The binder, an antibody Fv, covered a largely helical surface of a bacterial methionine synthase, possibly a single domain of the enzyme. The site took in the neighbouring loops and the start of the target chain, and it mixed hydrophobic patches with charged side chains. All structures and outcomes here were predicted by computation, and none came from an experiment.

Target sequence: MKPVGKVIIGTVKGDLHDIGKNLVAMMLQGNGFEVVDLGVDVAPEKFIDSVKETGATVIALSALLTTTMPGMKQTIDALQAAGVRDNVKVMIGGAPVTQKFSDEIGADGYAPDAASAVDLAKVLVGIAA

Starting design: VH: QVQLQESGPGLVKPSETLSLTCTVSGFSVSLYAVHWVRQAPGKGLEWLGVIAYKGLAAYNTPFTSRLTISVDTSKNQFSLKLSSVTAADTAVYYCARRGEGGFEHWGQGTLVTVSS VL: EIVLTQSPDFQSVTPKEKVTITCRASQDVEDNLHWYQQKPDQSPKLLIKHASTLESGIPSRFSGSGSGTDFTLTINSLEAEDAATYYCQQHLLYPVTFGQGTKLEIK

Folding the sequences together gives this model.
């Protein structure tokens, strides 16, 4: 069975929250995605290495603290510096995350809950529908 | 509480553009995806497309040249435009929002008849 | 595109009896198969998601089973209010597709 797409998911560096991330990962898997779950406290370099190793086209970043939200921008900036930003779409989520923040940091999308994350991921992987 | 409601003209002439709106409450149109589905009288359900965050859209293949789905955040509305309509486009048009698996929320539907 | 074929197209059934409706997918959809009920002049209503999970508020006489390509919707002890058209739907791949429908009537 060929997956709908491949998503790398992780909670950004300094953040140890995983309940919401795990729900999103489960929902993505239940909707045909292959999920590479990097866990929590994930440094930008690990996201970059995972893109290169797996060829995933979507990265999902989670943060549940306002103090760790800057790690989302740091990860996007690191993807750009490594020359892989154009190879992936970045979606973000977590309780303190807003659409305004998503726009400010240049994410490709924001999902307020796990169900919306599935629709967003499907559109981002370029599935014709 | 999530609600969706379609509105638009009941009658459209052949070759013209069908225009509909889906007015929503209980969620932000800028954050949640909405799907459009239609049903010709006495026939089955046909998925038309989806629009997601920041206007990202995907369309069912037969409609890619004629269909535009858009969002207006200031009015809390989604819109559908289908150009060059024929009698085959006569249908009840629905907007719907996905839950965990299927479409948990549907509008009540609006009938559009394509006739001279 | 994933084609869903329902069987039967039409069934006339007696109240209190068990009704079985099948849906066959043209390719493996895992459990990404959902069932809807539609009464005349109403919107479709989600009954079952992910092949077998009953949607909140749906009576327990409805159940679903199957995985892969073969799926079944079962109504145990049919009630008069269950007269409707039933659709299966896959949402694994775009385009999202529906079965052609199964119309149930009560004798």
């Amino acid at each position: 069975m060929k997956p709908v797409g491949k998503v790398i998911i992780g909670t950004v560096k300094g953040d140890l929250h995983d309940i919401g991330k795990n729900l999103v990962a489960m929902m993505l898997q239940g909707n045909g995605f292959e999920v590479v779950d990097l866990g929590v406290d994930v440094a930008p370099e690990k996201f970059i290495d995972s893109v290169k190793e797996t060829g995933a086209t979507v990265i999902a970043l989670s943060a549940l603290l306002t103090t760790t939200m800057p790690g989302m921008k740091q990860t996007i900036d690191a993807l750009q510096a490594a020359g892989v930003r154009d190879n992936v779409k970045v979606m973000i989520g977590g309780a303190p995350v807003t659409q305004k923040f998503s726009d400010e940091i240049g994410a490709d999308g924001y999902a307020p809950d796990a169900a919306s994350a599935v629709d967003l991921a499907k559109v981002l992987v370029g599935i014709a529908a | 509480q999530v609600q969706l409601q379609e509105s638009g003209p009941g009658l459209v002439k052949p070759s013209e553009t069908l225009s509909l709106t889906c007015t929503v409450s209980g969620f932000s149109v800028s954050l949640y995806a909405v799907h459009w589905v239609r049903q010709a009288p006495g026939k089955g359900l046909e998925w038309l497309g989806v629009i997601a965050y920041k206007g990202l859209a995907a369309y069912n293949t037969p409609f890619t040249s004629r269909l535009t789905i858009s969002v207006d955040t200031s009015k809390n509305q989604f819109s559908l435009k289908l150009s060059s309509v024929t009698a085959a486009d006569t249908a009840v048009y629905y907007c719907a929002r996905r839950g965990e698996g299927g479409f948990e929320h549907w509008g009540q539907g609006t009938l559009v008849t394509v006739s001279s | 595109e994933i084609v869903l074929t329902q069987s039967p197209d039409f069934q006339s059934v007696t109240p209190k009896e068990k009704v079985t409706i099948t849906c066959r997918a043209s390719q493996d959809v895992e459990d990404n198969l959902h069932w809807y009920q539609q009464k005349p002049d109403q919107s479709p209503k989600l009954l079952i998601k992910h092949a077998s999970t009953l949607e909140s508020g749906i009576p327990s006489r409805f159940s679903g089973s199957g995985s892969g390509t073969d799926f079944t919707l079962t109504i145990n002890s049919l009630e008069a209010e269950d007269a409707a058209t039933y659709y299966c739907q896959q949402h694994l791949l775009y385009p999202v597709t529906f079965g052609q429908g199964t119309k149930l009537e009560i004798k």

Numbering runs sequentially along each chain and does not follow an antibody scheme. Binder residues carry VH or VL, and all others belong to the target.

In the starting model, VH A33, VH H35 and VH R98 gathered around D119, while CDR-L3 met K122 and V4. CDR-H1 and CDR-H2 covered Q99, D103 and the loop around Y110, and CDR-L1 lay against M1. Each mutant was built on and compared with the reference, meaning the best design up to that point.

## VH A57T

With VH A57T, the prediction was that the binder might well bind the target far less avidly. VH A57, in CDR-H2, had only grazed V123. The mutant could not be placed reliably on the target, so the threonine's contacts were unknown.

Threonine adds a hydroxyl and branches close to the backbone, which may have disturbed the loop, but so light an original contact did not explain so large a loss. The starting design remained the reference.

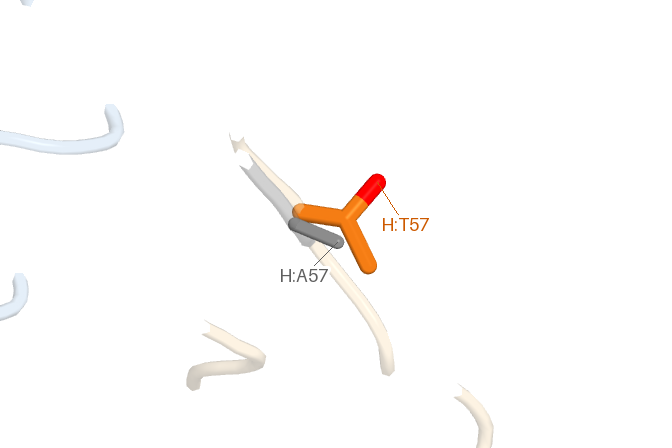
VH A57T, with the old side chain in gray and the new one in orange; target residues are blue in the close-ups, but none was near enough to draw here. Dashes in these pictures mark polar contacts in a single prediction; some don't hold up in repeat predictions, and the text doesn't count them.

## VH E100L/VL N32Q

With VH E100L/VL N32Q, predicted binding came out much weaker than for the reference. VH E100 in CDR-H3 had rested against M27, and VL N32 in CDR-L1 had made a hydrogen bond to the backbone of target G30. No trustworthy model of the mutant complex emerged.

One swap removed a charge, and the other lengthened an amide side chain by a carbon, which can spoil the geometry of a hydrogen bond. This mutant alone could not divide the loss between them, and neither was kept.

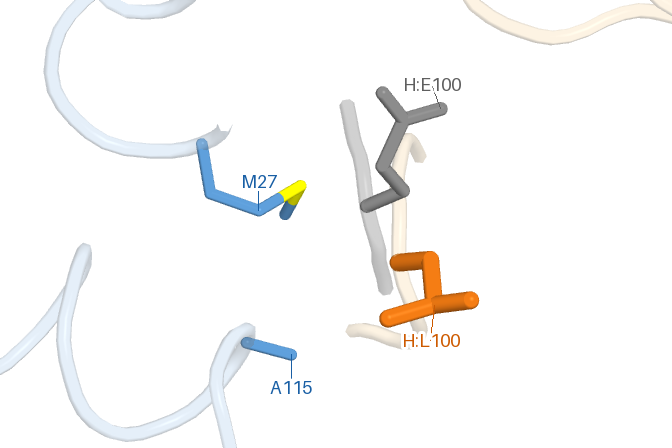
VH E100L, shown with target M27 and A115.

## VH Y53F

The computed verdict on VH Y53F was strongly detrimental. VH Y53 in CDR-H2 had lain against Q99, D108, G109 and Y110 and formed hydrogen bonds to S102 and D103. With phenylalanine there, the binder's position became uncertain.

The swap preserved the ring and removed only the hydroxyl. This suggested that a bare aromatic ring was a poor match for a polar, acidic patch with which it could form no side-chain hydrogen bond. The reference was unchanged.

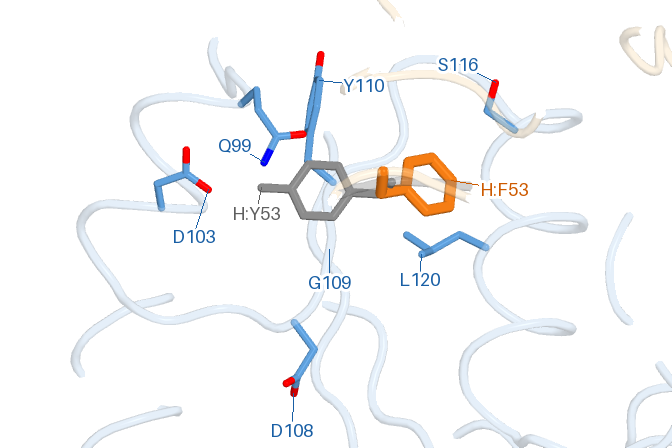
VH Y53F among target Q99, D103, D108, G109, Y110, S116 and L120.

## VH E100L

VH E100L on its own likely made a looser binder than the reference, according to the prediction. Leucine might have seemed a natural partner for M27, which the glutamate had touched, but the complex was too uncertain to show such a contact. The glutamate's charge may have suited a partly exposed position or helped hold CDR-H3 in shape.

The loss was smaller than with VH E100L/VL N32Q, suggesting that the VL swap had added a cost in that pair. VH E100 was retained.

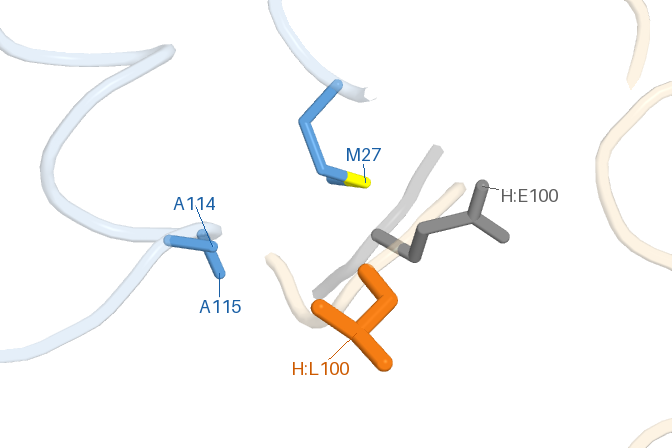
VH E100L beside target M27, A114 and A115.

## VH Y53N/VL H91W

With VH Y53N/VL H91W, the binder was expected to hold the target far less avidly. The VH swap removed the ring that had covered the loop from D108 to Y110, along with the reach needed for S102 and D103. The VL swap put a bulky indole in CDR-L3, where the backbone of VL H91 had hydrogen-bonded to K122.

The mutant had no dependable binding geometry, and either swap or both could have been responsible. Both were dropped.

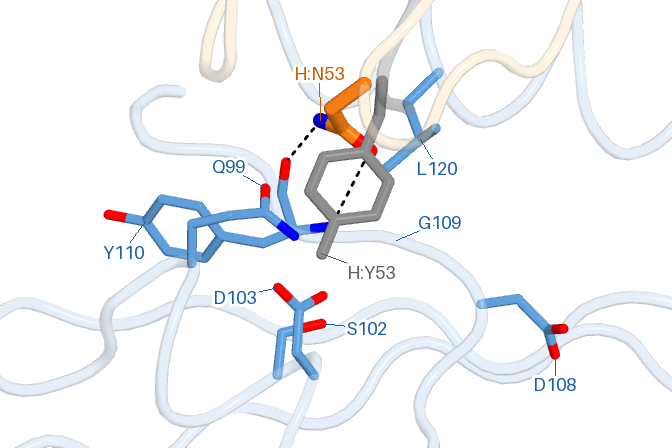
VH Y53N with target Q99, S102, D103, D108, G109, Y110 and L120.

## VL L92F

With VL L92F, modelled binding came out far weaker than for the reference. VL L92 in CDR-L3 had played two parts: its side chain nestled against M1 and V4, and its backbone made a hydrogen bond to K122. The phenylalanine's contacts could not be established.

Both residues are hydrophobic, so size or shape was the likelier problem, with a rigid ring fitting poorly where a branched aliphatic chain had sat. The leucine stayed.

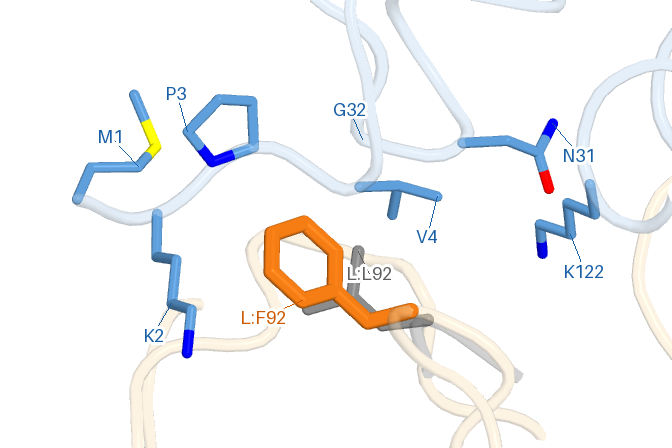
VL L92F with nearby target residues, including M1, V4, G32 and K122.

## VH G99L/VL H91W

For VH G99L/VL H91W, the predicted verdict was severely detrimental. VH G99 in CDR-H3 had only brushed A115, and VL H91 had bonded to K122 through its backbone. The prediction did not settle on a placement for the mutant.

Both swaps added bulk near the helix carrying A115, D119 and K122, and losing glycine also restricts a loop's backbone. Both mutants containing VL H91W had fared badly, which cast suspicion on the tryptophan, but it was never tested alone. The reference stood.

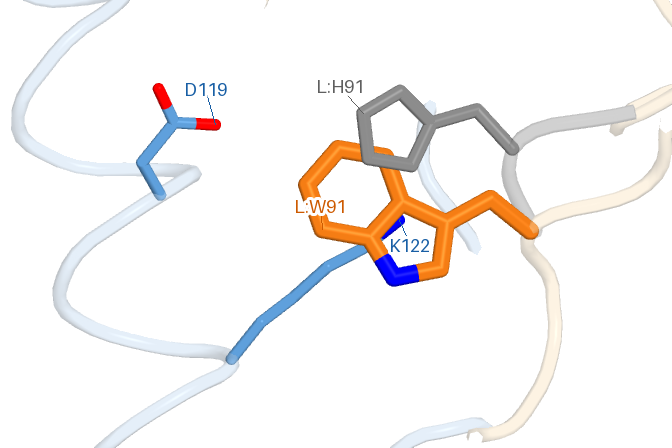
VL H91W next to target D119 and K122.

## VL H91N

VL H91N likely made a tighter binder than the reference, as computed. VL N91 kept the backbone hydrogen bond to K122 that the histidine had made. Elsewhere, VH L31 lost its contact with Q99, and VH R98 came close to the similarly positive K122.

These contacts did not account for the gain. One possibility was that a smaller polar side chain let CDR-L3 settle more easily while its backbone held the lysine. This mutant became the reference.

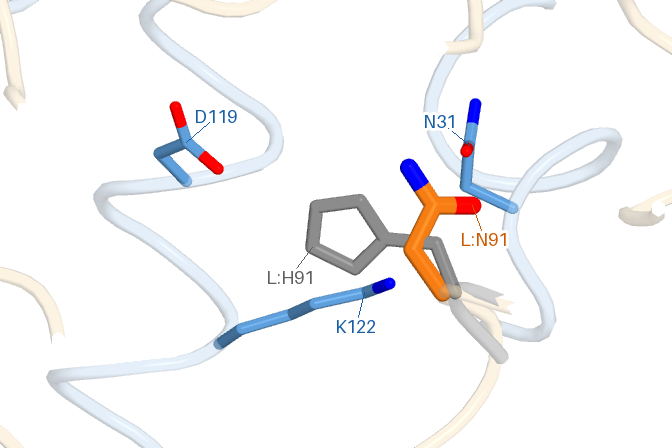
VL H91N with target N31, D119 and K122.

## VL L92F on the VL N91 background

With VL L92F added to the new reference, the model suggested that the binder might well bind far less avidly. The leucine had still touched M1 and V4 and bonded to K122 through its backbone, and the phenylalanine version again could not be positioned with confidence. A smaller neighbour at VL position 91 apparently did nothing to accommodate the ring, and the swap was discarded.

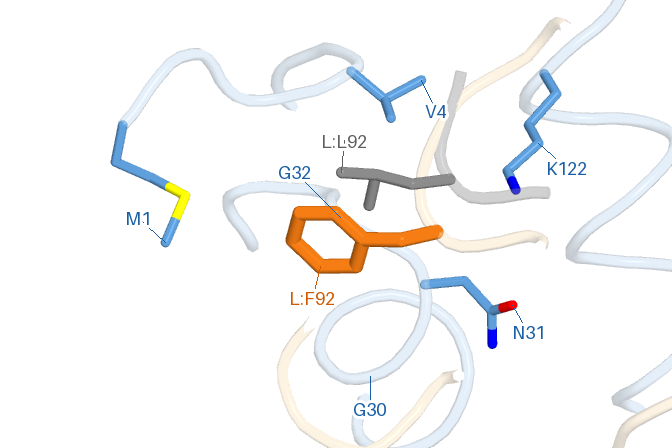
VL L92F near target M1, V4, G30, N31, G32 and K122.

## VH Y53S

With VH Y53S, predicted binding came out stronger than for the reference. The tyrosine's broad contact and its hydrogen bonds to S102 and D103 gave way to a hydrogen bond from serine to the backbone of Y110. VH A52 now touched L120, and VH K54 met S102 and bonded to the backbone of A107, although VH S30 lost its hydrogen bond to Q99.

The short side chain seemed to let CDR-H2 lie closer to the target. Serine and tyrosine both offered a hydroxyl that phenylalanine lacked, so hydrogen bonding probably mattered more here than the ring. The swap joined VL H91N in the reference.

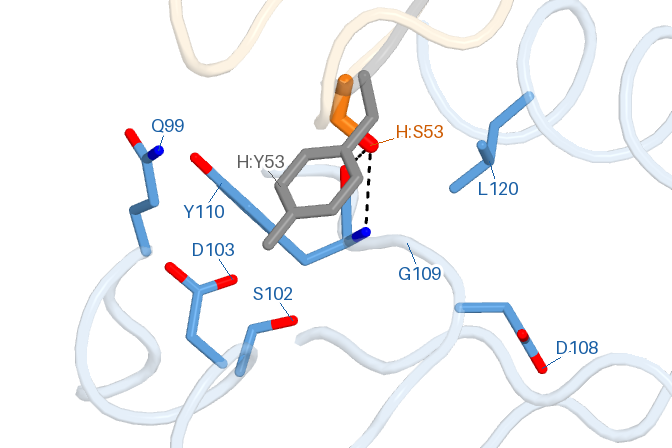
VH Y53S among target Q99, S102, D103, D108, G109, Y110 and L120.

## VL L92F on the VH S53/VL N91 background

The modelled verdict on VL L92F was again strongly detrimental. This time the new contacts could be read. The phenylalanine touched V4 and G32, but the leucine's contact with M1 and its backbone hydrogen bond to K122 were gone.

The ring probably shifted CDR-L3 enough to break that bond, an example of how a side-chain swap can cost a main-chain interaction. The same might have applied on the earlier backgrounds. VL L92 was kept.

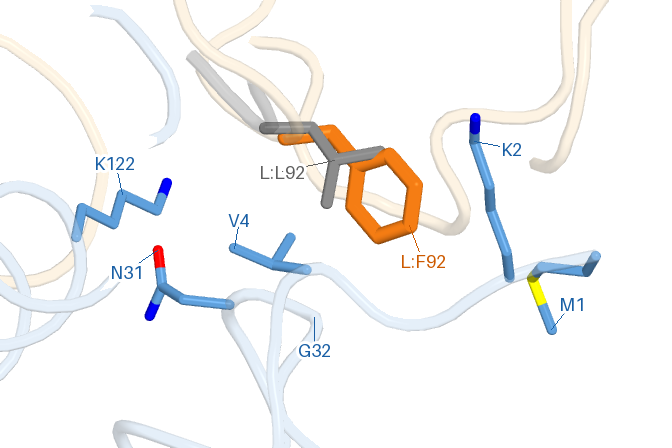
VL L92F with target M1, K2, V4, N31, G32 and K122.

## VH L31S

VH L31S was predicted to make a tighter binder than the reference. In CDR-H1, the serine sat against Y110 and P112, as the leucine had. The differences lay in CDR-H2, where VH S53 gained a hydrogen bond to Q99 and contacts with G109 and L120, while VH K54 lost its contact with S102.

The benefit therefore looked indirect, with less bulk in one loop allowing its neighbour to seat more fully. The swap was carried into the reference.

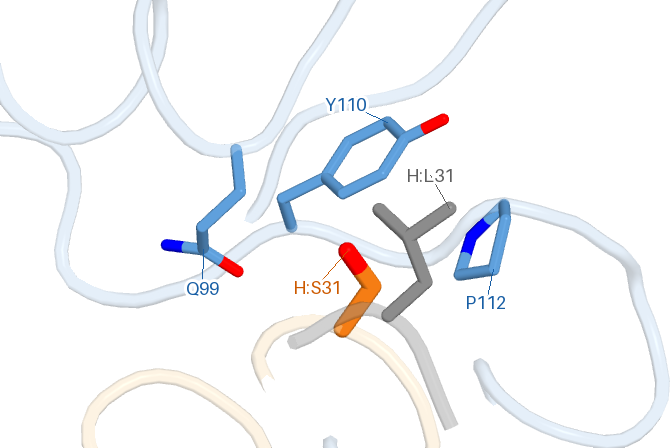
VH L31S beside target Q99, Y110 and P112.

## VH S31N/K54L

With VH S31N/K54L, the binder was expected to bind much less avidly. VH N31 kept the contacts with Y110 and P112. VH L54 still lay against D108 and G109 but lacked the lysine's salt bridge to D103 and hydrogen bond to the backbone of A107. VH S53 lost its hold on Q99, G109 and L120, while VH Y32 gained a hydrogen bond to D113.

Removing a positive charge from this acidic patch was a plausible cause, but so was restoring bulk at VH position 31. The two effects were not separated, and neither swap was kept.

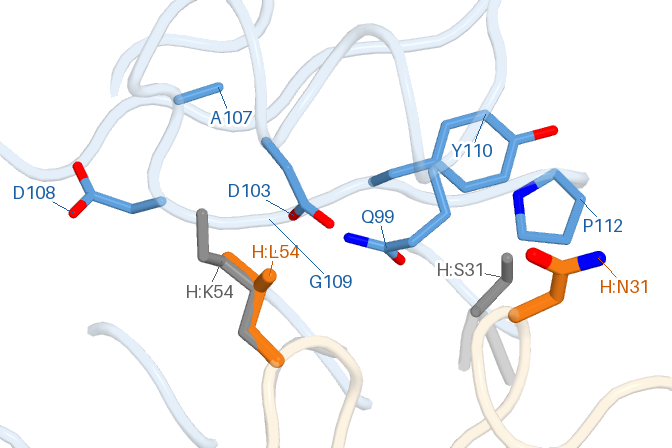
VH S31N/K54L with target Q99, D103, A107, D108, G109, Y110 and P112.

## VL D28S/E30G

With VL D28S/E30G, computed binding came out stronger than for the reference. Both acidic CDR-L1 residues had leaned on M1, whereas the serine and glycine scarcely reached it.

No new contact explained the gain. The carboxylates may have been costly to hold beside a nonpolar methionine side chain, or glycine may have relaxed the loop. Neither swap could be credited alone, and both were carried forward.

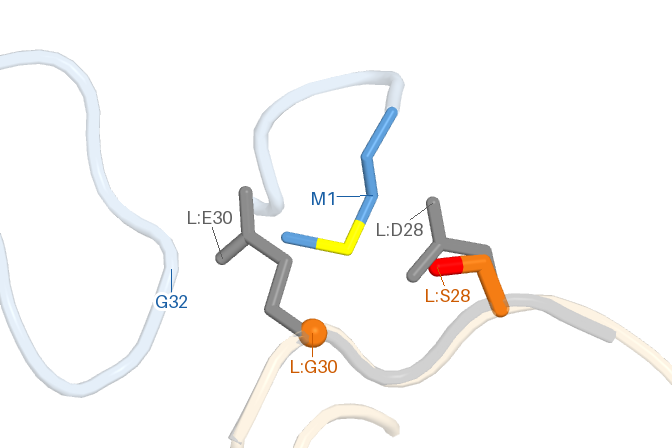
VL D28S/E30G near target M1 and G32.

## The resulting design and the target's preferences

The best design overall carried VH L31S/Y53S and VL D28S/E30G/H91N. It was predicted to bind far better than the starting design, and its interface was modelled with confidence.

Final design: VH: QVQLQESGPGLVKPSETLSLTCTVSGFSVSSYAVHWVRQAPGKGLEWLGVIASKGLAAYNTPFTSRLTISVDTSKNQFSLKLSSVTAADTAVYYCARRGEGGFEHWGQGTLVTVSS VL: EIVLTQSPDFQSVTPKEKVTITCRASQSVGDNLHWYQQKPDQSPKLLIKHASTLESGIPSRFSGSGSGTDFTLTINSLEAEDAATYYCQQNLLYPVTFGQGTKLEIK

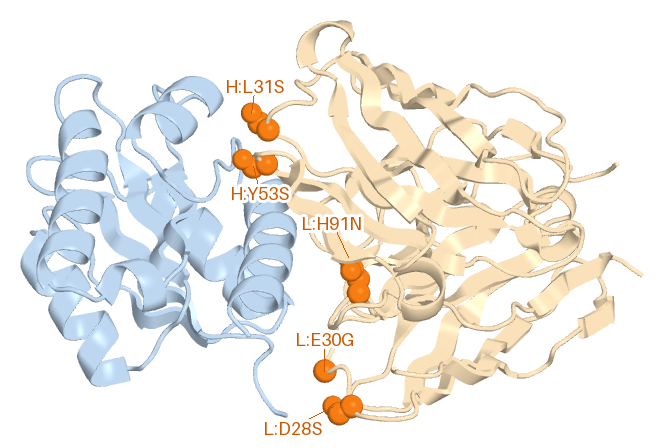
The whole final complex, with the target in pale blue, the binder in pale orange and the side chains that differ from the start as orange spheres.

The modelled interface centred on D119 and K122. D119 made a salt bridge with VH R98 and hydrogen bonds with VH H35 and VL Y94, although these binder positions were never varied. K122 was held by the backbones of VL N91 and VL L92. There the predictions favored a compact amide followed by a leucine against V4, and they disfavored phenylalanine at VL position 92 on every background tried.

Around Y110, the predictions favored small polar side chains, with serine at VH position 31 and a hydroxyl at VH position 53, preferably from serine. They also favored keeping the small VH A57 and the acidic VH E100. Evidence from paired swaps alone supported lysine at VH position 54, asparagine at VL position 32 and small, uncharged residues facing M1. The changes to avoid were added bulk and the exchange of a polar side chain for a hydrophobic one, since every mutant that included either was predicted to bind more weakly.